The surface that the binder covers is a stretch of helix and the loop that follows it, with hydrophobic side chains lying among polar ones. It belongs to the bacterial RNA polymerase subunit sigma-54, and our sequence may be just one domain of that protein.

The target sequence: MTNLNKLYTLYDVHLQKEQEVLKDLLINHLPKEYTSKVILKLANDNITVDSQTVRNTKGGISKNILVFNAIIEIAKVYKDISNRLKKNLQTTDLKNNKKQ

The binder is a nanobody (VHH), whose framework carries the loops CDR1, CDR2 and CDR3.

The starting design: QVQLVESGGGLVQAGGTLKLSCAASGSISGIKVMAWYRQAPGKQRELVASITDDGGTWYADSVKGRFTISKDNAENTLYLRMNSLKPEDTAVYYCKAHKYRNGRGGQYWGQGTQVTVSS

Folding the sequences together gives this model.
Amino acid sequence: MTNLNKLYTLYDVHLQKEQEVLKDLLINHLPKEYTSKVILKLANDNITVDSQTVRNTKGGISKNILVFNAIIEIAKVYKDISNRLKKNLQTTDLKNNKKQ
Amino acid sequence: QVQLVESGGGLVQAGGTLKLSCAASGSISGIKVMAWYRQAPGKQRELVASITDDGGTWYADSVKGRFTISKDNAENTLYLRMNSLKPEDTAVYYCKAHKYRNGRGGQYWGQGTQVTVSS
Repeated sequence: MTNLNKLYTLYDVHLQKEQEVLKDLLINHLPKEYTSKVILKLANDNITVDSQTVRNTKGGISKNILVFNAIIEIAKVYKDISNRLKKNLQTTDLKNNKKQ
Repeated sequence: QVQLVESGGGLVQAGGTLKLSCAASGSISGIKVMAWYRQAPGKQRELVASITDDGGTWYADSVKGRFTISKDNAENTLYLRMNSLKPEDTAVYYCKAHKYRNGRGGQYWGQGTQVTVSS
């Protein structure tokens, strides 16, 4: 379970707009199976971590800027996917609807 | 210290299939990610596919739908099944392992296996 207040303190997220962005990304857009995606993303940058380190970072148990930023970037990718779905549904392309 | 040995490369016609293997040995406890890279002549080495110890996968766009990464934990062997091969897939393919232990990360490479796709 995400402890937003710990995260706000750990990463100096004090502006309400920034807090709302972080909350939205972590609560509404981070995929359930995020740990593998974060681990693979960091491995592409030659940074090796395990799944417990990723979970501890998301939970505010430990501070890790590189892992935290990777979590945020994964959540942003999934938010962009969600926004594209909304846009596609507004355009009402029958062929796309059948394949979606 | 981890030793990685690739095999299964060779010459194949376009549209063909190959299966690469990478056998891992030595101090393999703590490997968290294994990956396939490739390097074509005159190009930089590029990531093709990767897999976590719990089975999460990633693929480069150029190989999605054609290549499948997998591993056999009992045999400590990484695989790359390559279908619908194109001349553009011609490269030396390298196995890479990412090890994490005692708060320290390490990275290990195989020596590579040549894949040549003729038109």

Numbering runs sequentially along each chain and follows no antibody scheme. All the structures and outcomes here are computed predictions, not measurements. Each candidate is made by mutating the running best, which at first is the starting design.

The D54E variant is built from the starting design, and toward the target it is predicted to be the stronger binder. The start has no reliable placement on the target, whereas E54, in CDR2, hydrogen bonds to target S51. Glutamate keeps the charge of aspartate and adds a methylene, so the extra reach may be what helps. D54E is carried forward.

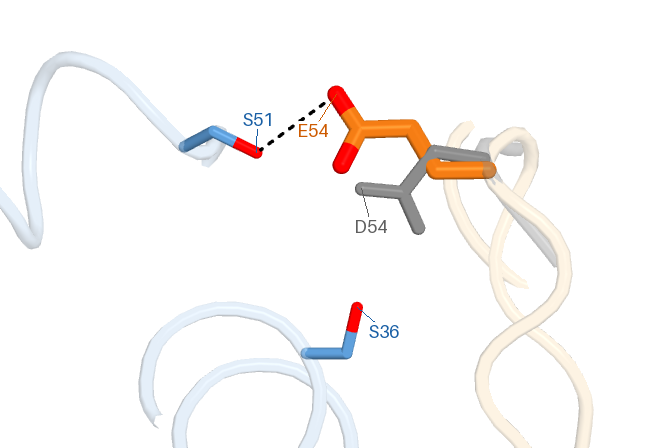
D54E with target S36 and S51, showing the old side chain in gray, the new one in orange and target residues in blue. Each close-up shows one of several predicted models, with close polar atoms joined by dashes; the description keeps to bonds found in a majority of the models.

The computed binding call for E54Q/H98Y/Y100D/Q107L is a large loss. In the running best, binder E54 bonds to target S51, while in CDR3, H98 rests against target A43 and bonds to T48, Y100 lies along target T48, V49 and D50, and Q107 bonds to the backbone of target N46. With all four changed, the model cannot place the binder reliably, and we cannot single out a culprit.

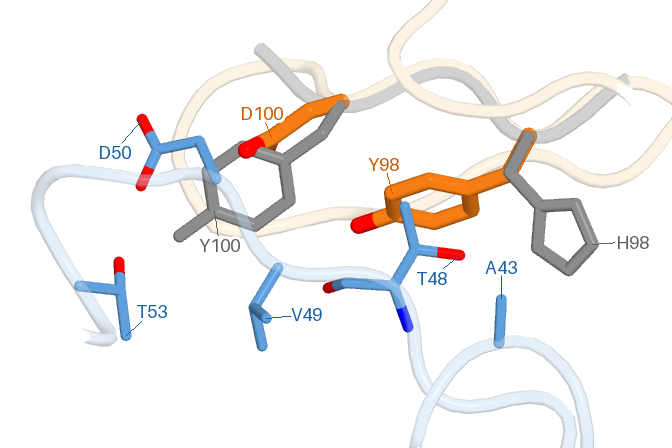
H98Y and Y100D laid onto the earlier design's pose, with target A43, T48, V49 and D50.

In terms of predicted binding, T52F makes the binder far inferior to the running best. The small CDR2 threonine fits against S36, I39 and L40 on the target helix, and with phenylalanine no convincing complex emerges. A benzyl group is probably too bulky for this space, so threonine stays.

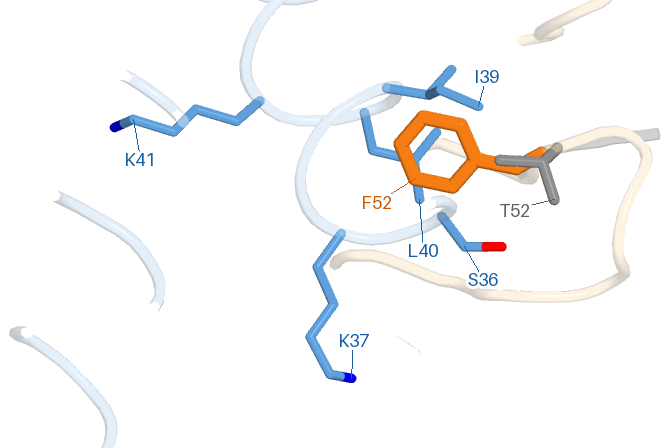
T52F laid onto the earlier design's pose, with target S36, I39 and L40.

Built from the running best, the W58Y/K99R variant is modelled as the stronger binder. The CDR2 tryptophan leans on target L40, which the smaller tyrosine only grazes, and CDR3 position 99 just brushes target T48 as either lysine or arginine. These contacts do not explain the gain, and neither mutation can take sole credit. Both are carried forward.

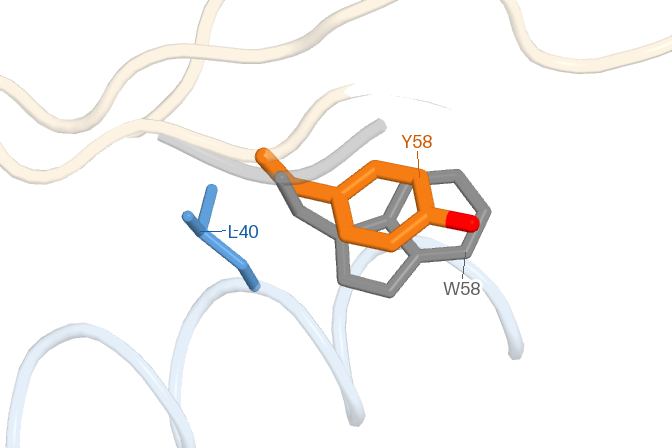
W58Y beside target L40.

For S50T, the predicted binding call is a large loss. Binder S50, in CDR2, makes only glancing contact with target L40, yet threonine leaves the binder without a dependable pose. That light contact hardly accounts for the result, though there may be no room for a branched side chain. We keep serine.

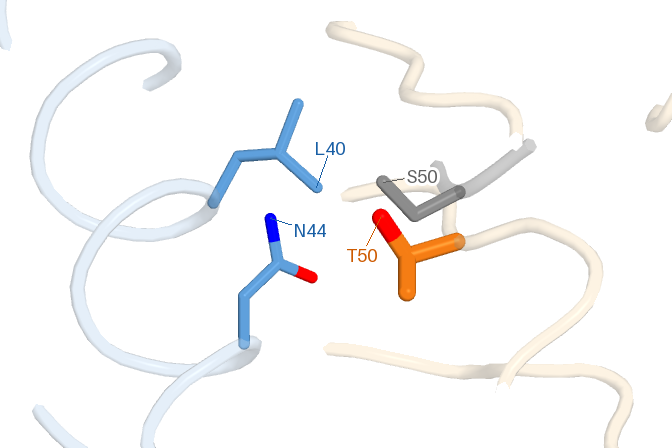
S50T with target L40 and N44.

For binding the target, V33I/G56A/Y100L/G105Y is expected to be far inferior to the running best. Beforehand, V33 in CDR1 sits against target L40 and A43, and binder Y100 covers the target loop. Binder G56 skims target S36 and L40, and binder G105 skims target T48. Afterward, the placement is uncertain. Three of the mutations add bulk, so crowding is plausible, but their effects cannot be separated.

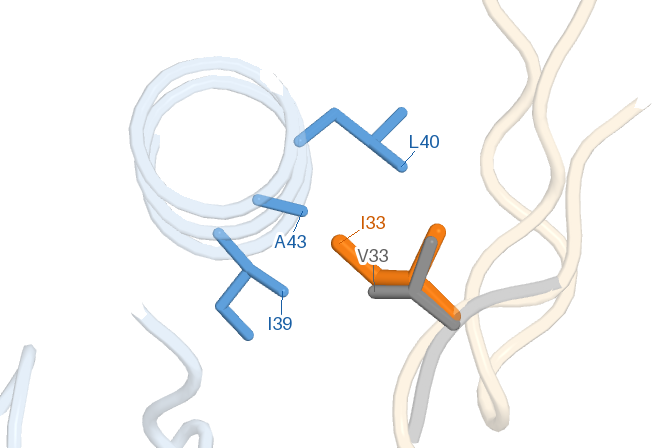
V33I laid onto the earlier design's pose, with target I39, L40 and A43.

The T57A variant comes next, and it is predicted to bind neither more strongly nor more weakly. Either side chain at this CDR2 position only just reaches target L40, which suggests that the threonine's hydroxyl and methyl contribute little. The mutation is not kept.

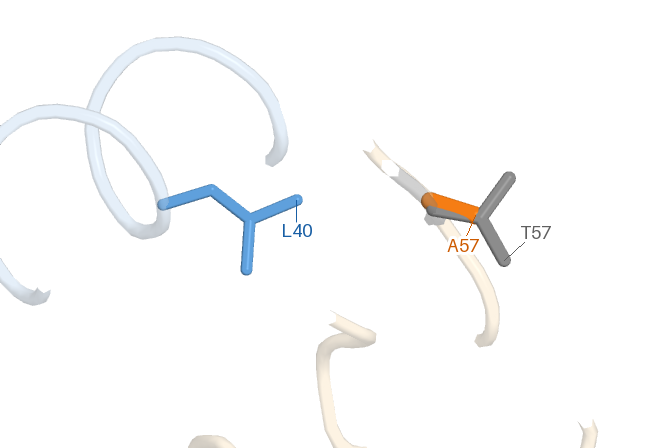
T57A beside target L40.

The modelled binding call for E54T/H98Y is a large loss. It replaces the binder side chains that hydrogen bond to target S51 and T48, and no trustworthy pose remains. H98Y has now appeared in two heavy losses, perhaps because tyrosine cannot match the fit of histidine against target A43 and T48. Binder position 54 changes both times too, so this is only a suspicion.

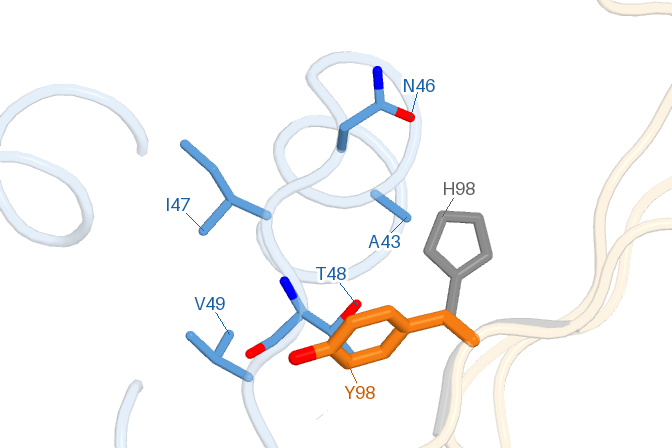
H98Y laid onto the earlier design's pose, with target A43, N46 and T48.

In terms of computed binding, T52S leaves the binder on par with the running best. Serine gives up the threonine's packing against target S36 and I39, keeps L40 and hydrogen bonds to S36. Binder E54 also gains bonds to target T35 and S36. New polar contacts may offset the lost packing, and threonine is retained.

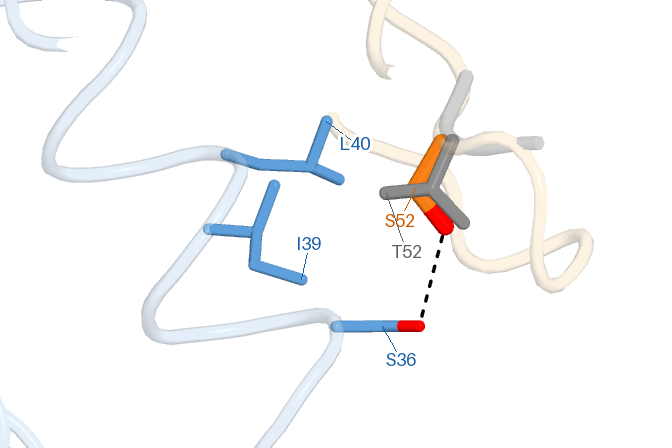
T52S with target S36, I39 and L40.

The Y100F variant, made from the running best, is predicted to be neither stronger nor weaker toward the target. Phenylalanine covers target T48, V49 and D50 just as tyrosine does, so the hydroxyl appears dispensable. The running best is unchanged.

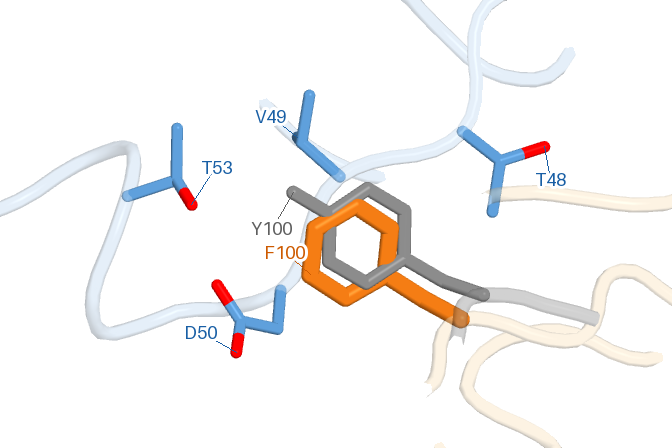
Y100F with target T48, V49, D50 and T53.

The predicted binding call for G56V is a gain. Where glycine scarcely meets target S36 and L40, valine packs against both, plausibly filling a gap between CDR2 and the helix with nonpolar surface. Other contacts shift as well. Binder S50 now bonds to target N44, binder Y58 settles against target L40, and binder Y100 bonds to target T53. Meanwhile, binder T52 leaves target I39, and binder E54 loses its bond to target S51. G56V is carried forward.

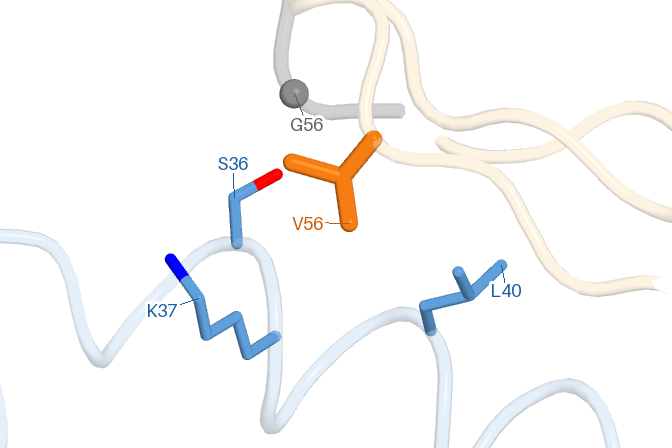
G56V with target S36, K37 and L40.

In terms of modelled binding, K32L makes the binder superior to the running best. The CDR1 lysine lies at the fringe of target I39, V49 and D50, whereas leucine rests against D50. A lysine near an aspartate looks attractive, but this one makes no salt bridge, and a compact nonpolar side chain may simply fit better. Binder E54 gains packing against target S36, while the recent contacts of binder Y58 with target L40 and binder Y100 with target T53 disappear. We keep K32L.

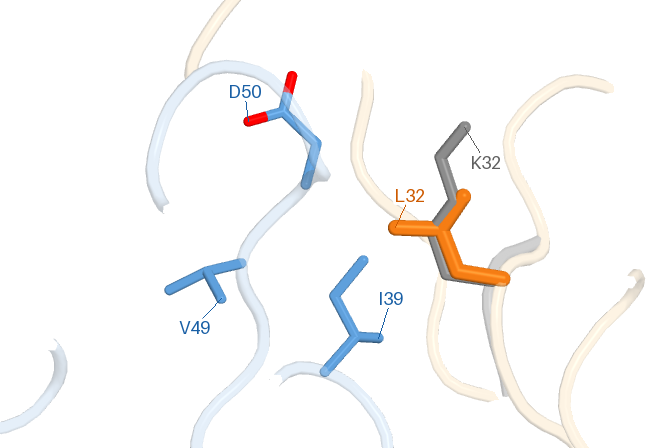
K32L with target I39, V49 and D50.

The Y58R variant is built from this new running best, and it is predicted to be much the weaker binder. The tyrosine now lies against target N44, and with arginine the model finds no settled arrangement. A flexible, charged chain seems a poor substitute for an aromatic ring here, so tyrosine stays.

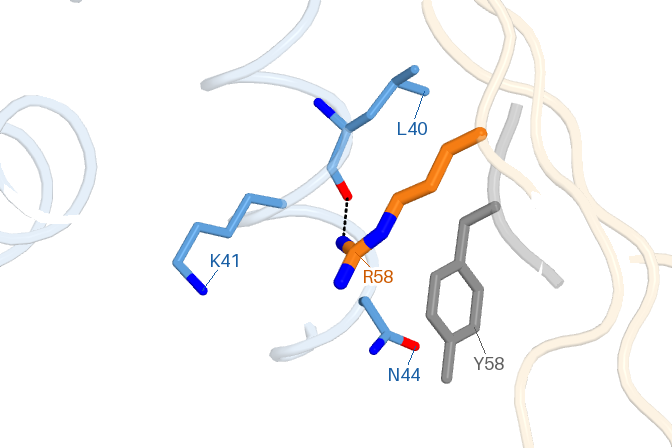
Y58R with target L40, K41 and N44.

The computed binding call for Y100T is no change. Threonine, though much smaller, still contacts target T48, V49 and D50, so this CDR3 position apparently needs no ring. The running best keeps its tyrosine.

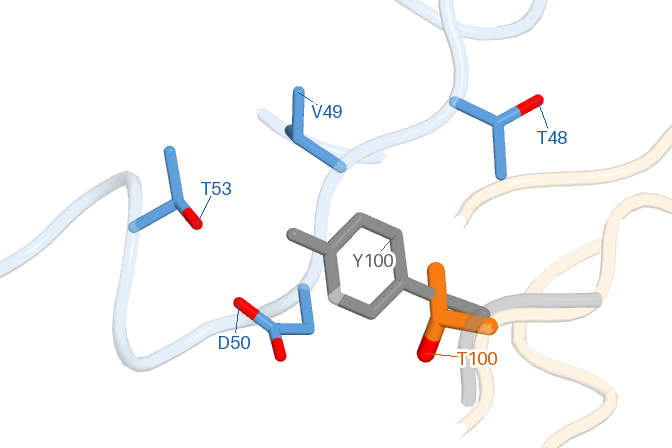
Y100T with target T48, V49, D50 and T53.

As for E54K/H98R/G106R/Q107E, its predicted binding is far inferior to that of the running best. Before the change, binder E54 bonds to target S36, binder H98 and Q107 bond to target T48, and binder G106 grazes that same residue. Binder Q107 also holds the backbone of target N46. The candidate has no reliable pose. Each mutation alters charge, and three replace hydrogen bonding side chains, so several causes are possible.

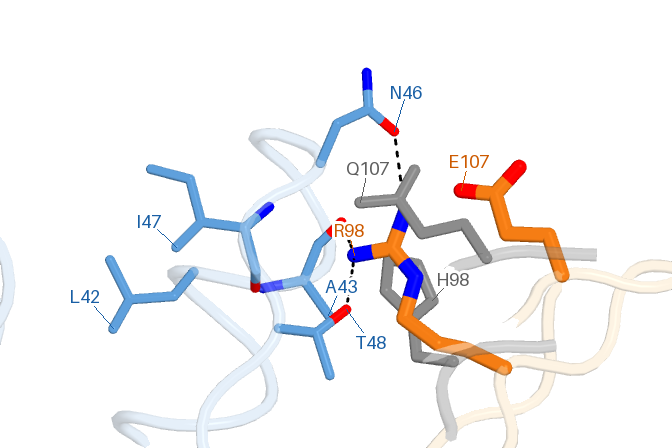
H98R and Q107E with target A43, N46 and T48.

Made from the running best, the Y58F variant is expected to bind neither more nor less strongly. Both rings lie against target N44. Set beside the arginine result, this suggests that the ring matters more than its hydroxyl. Y58F is not adopted.

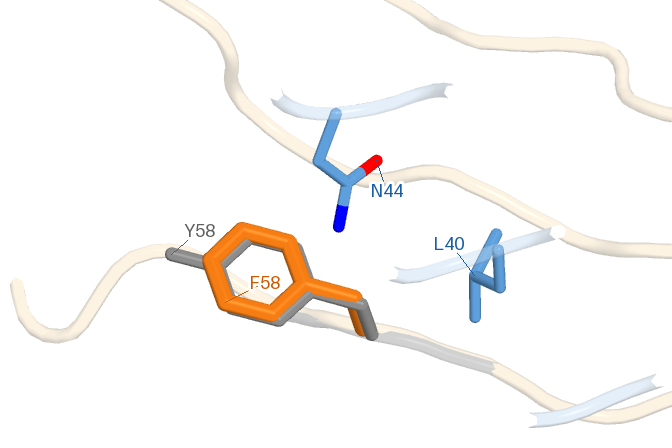
Y58F with target L40 and N44.

The modelled binding call for Y58S/Y100F/G105R/Q107D is a large loss, with no credible placement on the target. The binder loses the ring against target N44, gains a long cation near target T48, and trades the glutamine that bonds to target N46 and T48 for a shorter acid. Y100F alone is neutral in an earlier background, so suspicion falls on the other three without settling on any one.

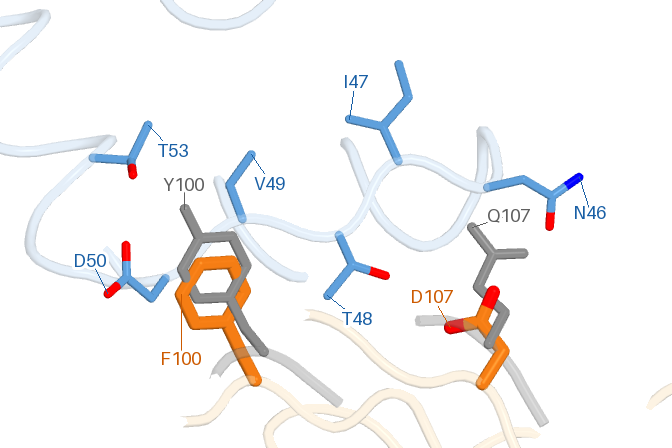
Y100F and Q107D with target N46, T48, V49 and D50.

In terms of predicted binding, S29D/D53N/Y100T/G105A makes the binder superior to the running best. Binder A105 presses against target T48, which glycine only brushes. Binder T100 keeps target D50 but lets go of T48 and V49, and binder Q107 loses its packing against target N46. Positions 29 in CDR1 and 53 in CDR2 make no lasting target contact before or after. Since Y100T alone changes little, the alanine's methyl is a tempting explanation, but no candidate isolates it. All four are carried forward.

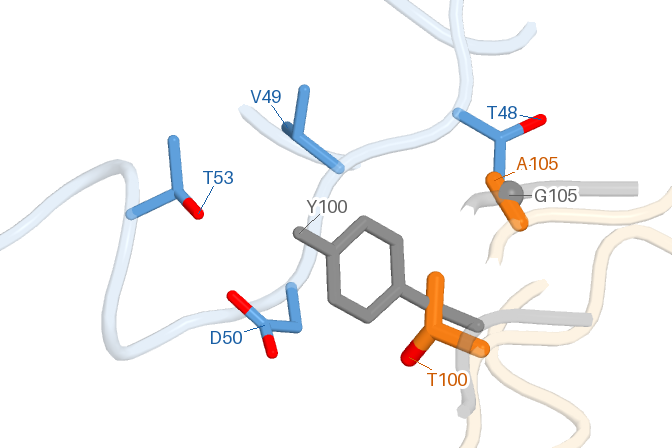
Y100T and G105A with target T48, V49, D50 and T53.

This candidate is the overall best, carrying S29D/K32L/D53N/D54E/G56V/W58Y/K99R/Y100T/G105A. It is predicted to bind far better than the start, and its interface is modelled with confidence.

The final design: QVQLVESGGGLVQAGGTLKLSCAASGSIDGILVMAWYRQAPGKQRELVASITNEGVTYYADSVKGRFTISKDNAENTLYLRMNSLKPEDTAVYYCKAHRTRNGRAGQYWGQGTQVTVSS

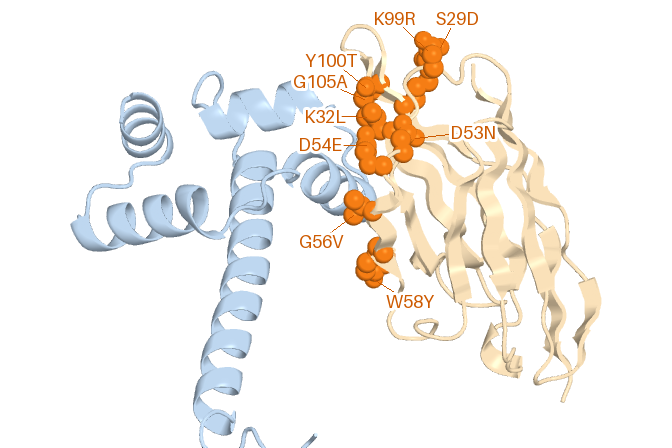
The whole final complex, with the target in pale blue, the binder in pale orange and side chains that differ from the start as orange spheres.

What, then, does this target want? Along its helix, the predictions favor modestly sized side chains around target L40, supplied by binder V33, T52 and V56, with serine an acceptable alternative at 52. Hydrogen bonds flank this patch, from binder T52 and E54 to target S36 and from binder S50 to target N44. Framework L47 and binder position 58 also meet target N44, and at 58 tyrosine or phenylalanine serves equally well.

Along the target loop, the predictions favor leucine over lysine at binder position 32, against target D50, and accept tyrosine, phenylalanine or threonine at binder position 100. The best design sets its A105 against target T48 and uses its K96, H98 and Q107 to hydrogen bond with target N46 or T48. The predictions argue against a bulky ring at binder position 52, threonine at 50 and arginine at 58. They also suggest leaving binder H98 and Q107 alone, although that evidence comes only from candidates with several mutations.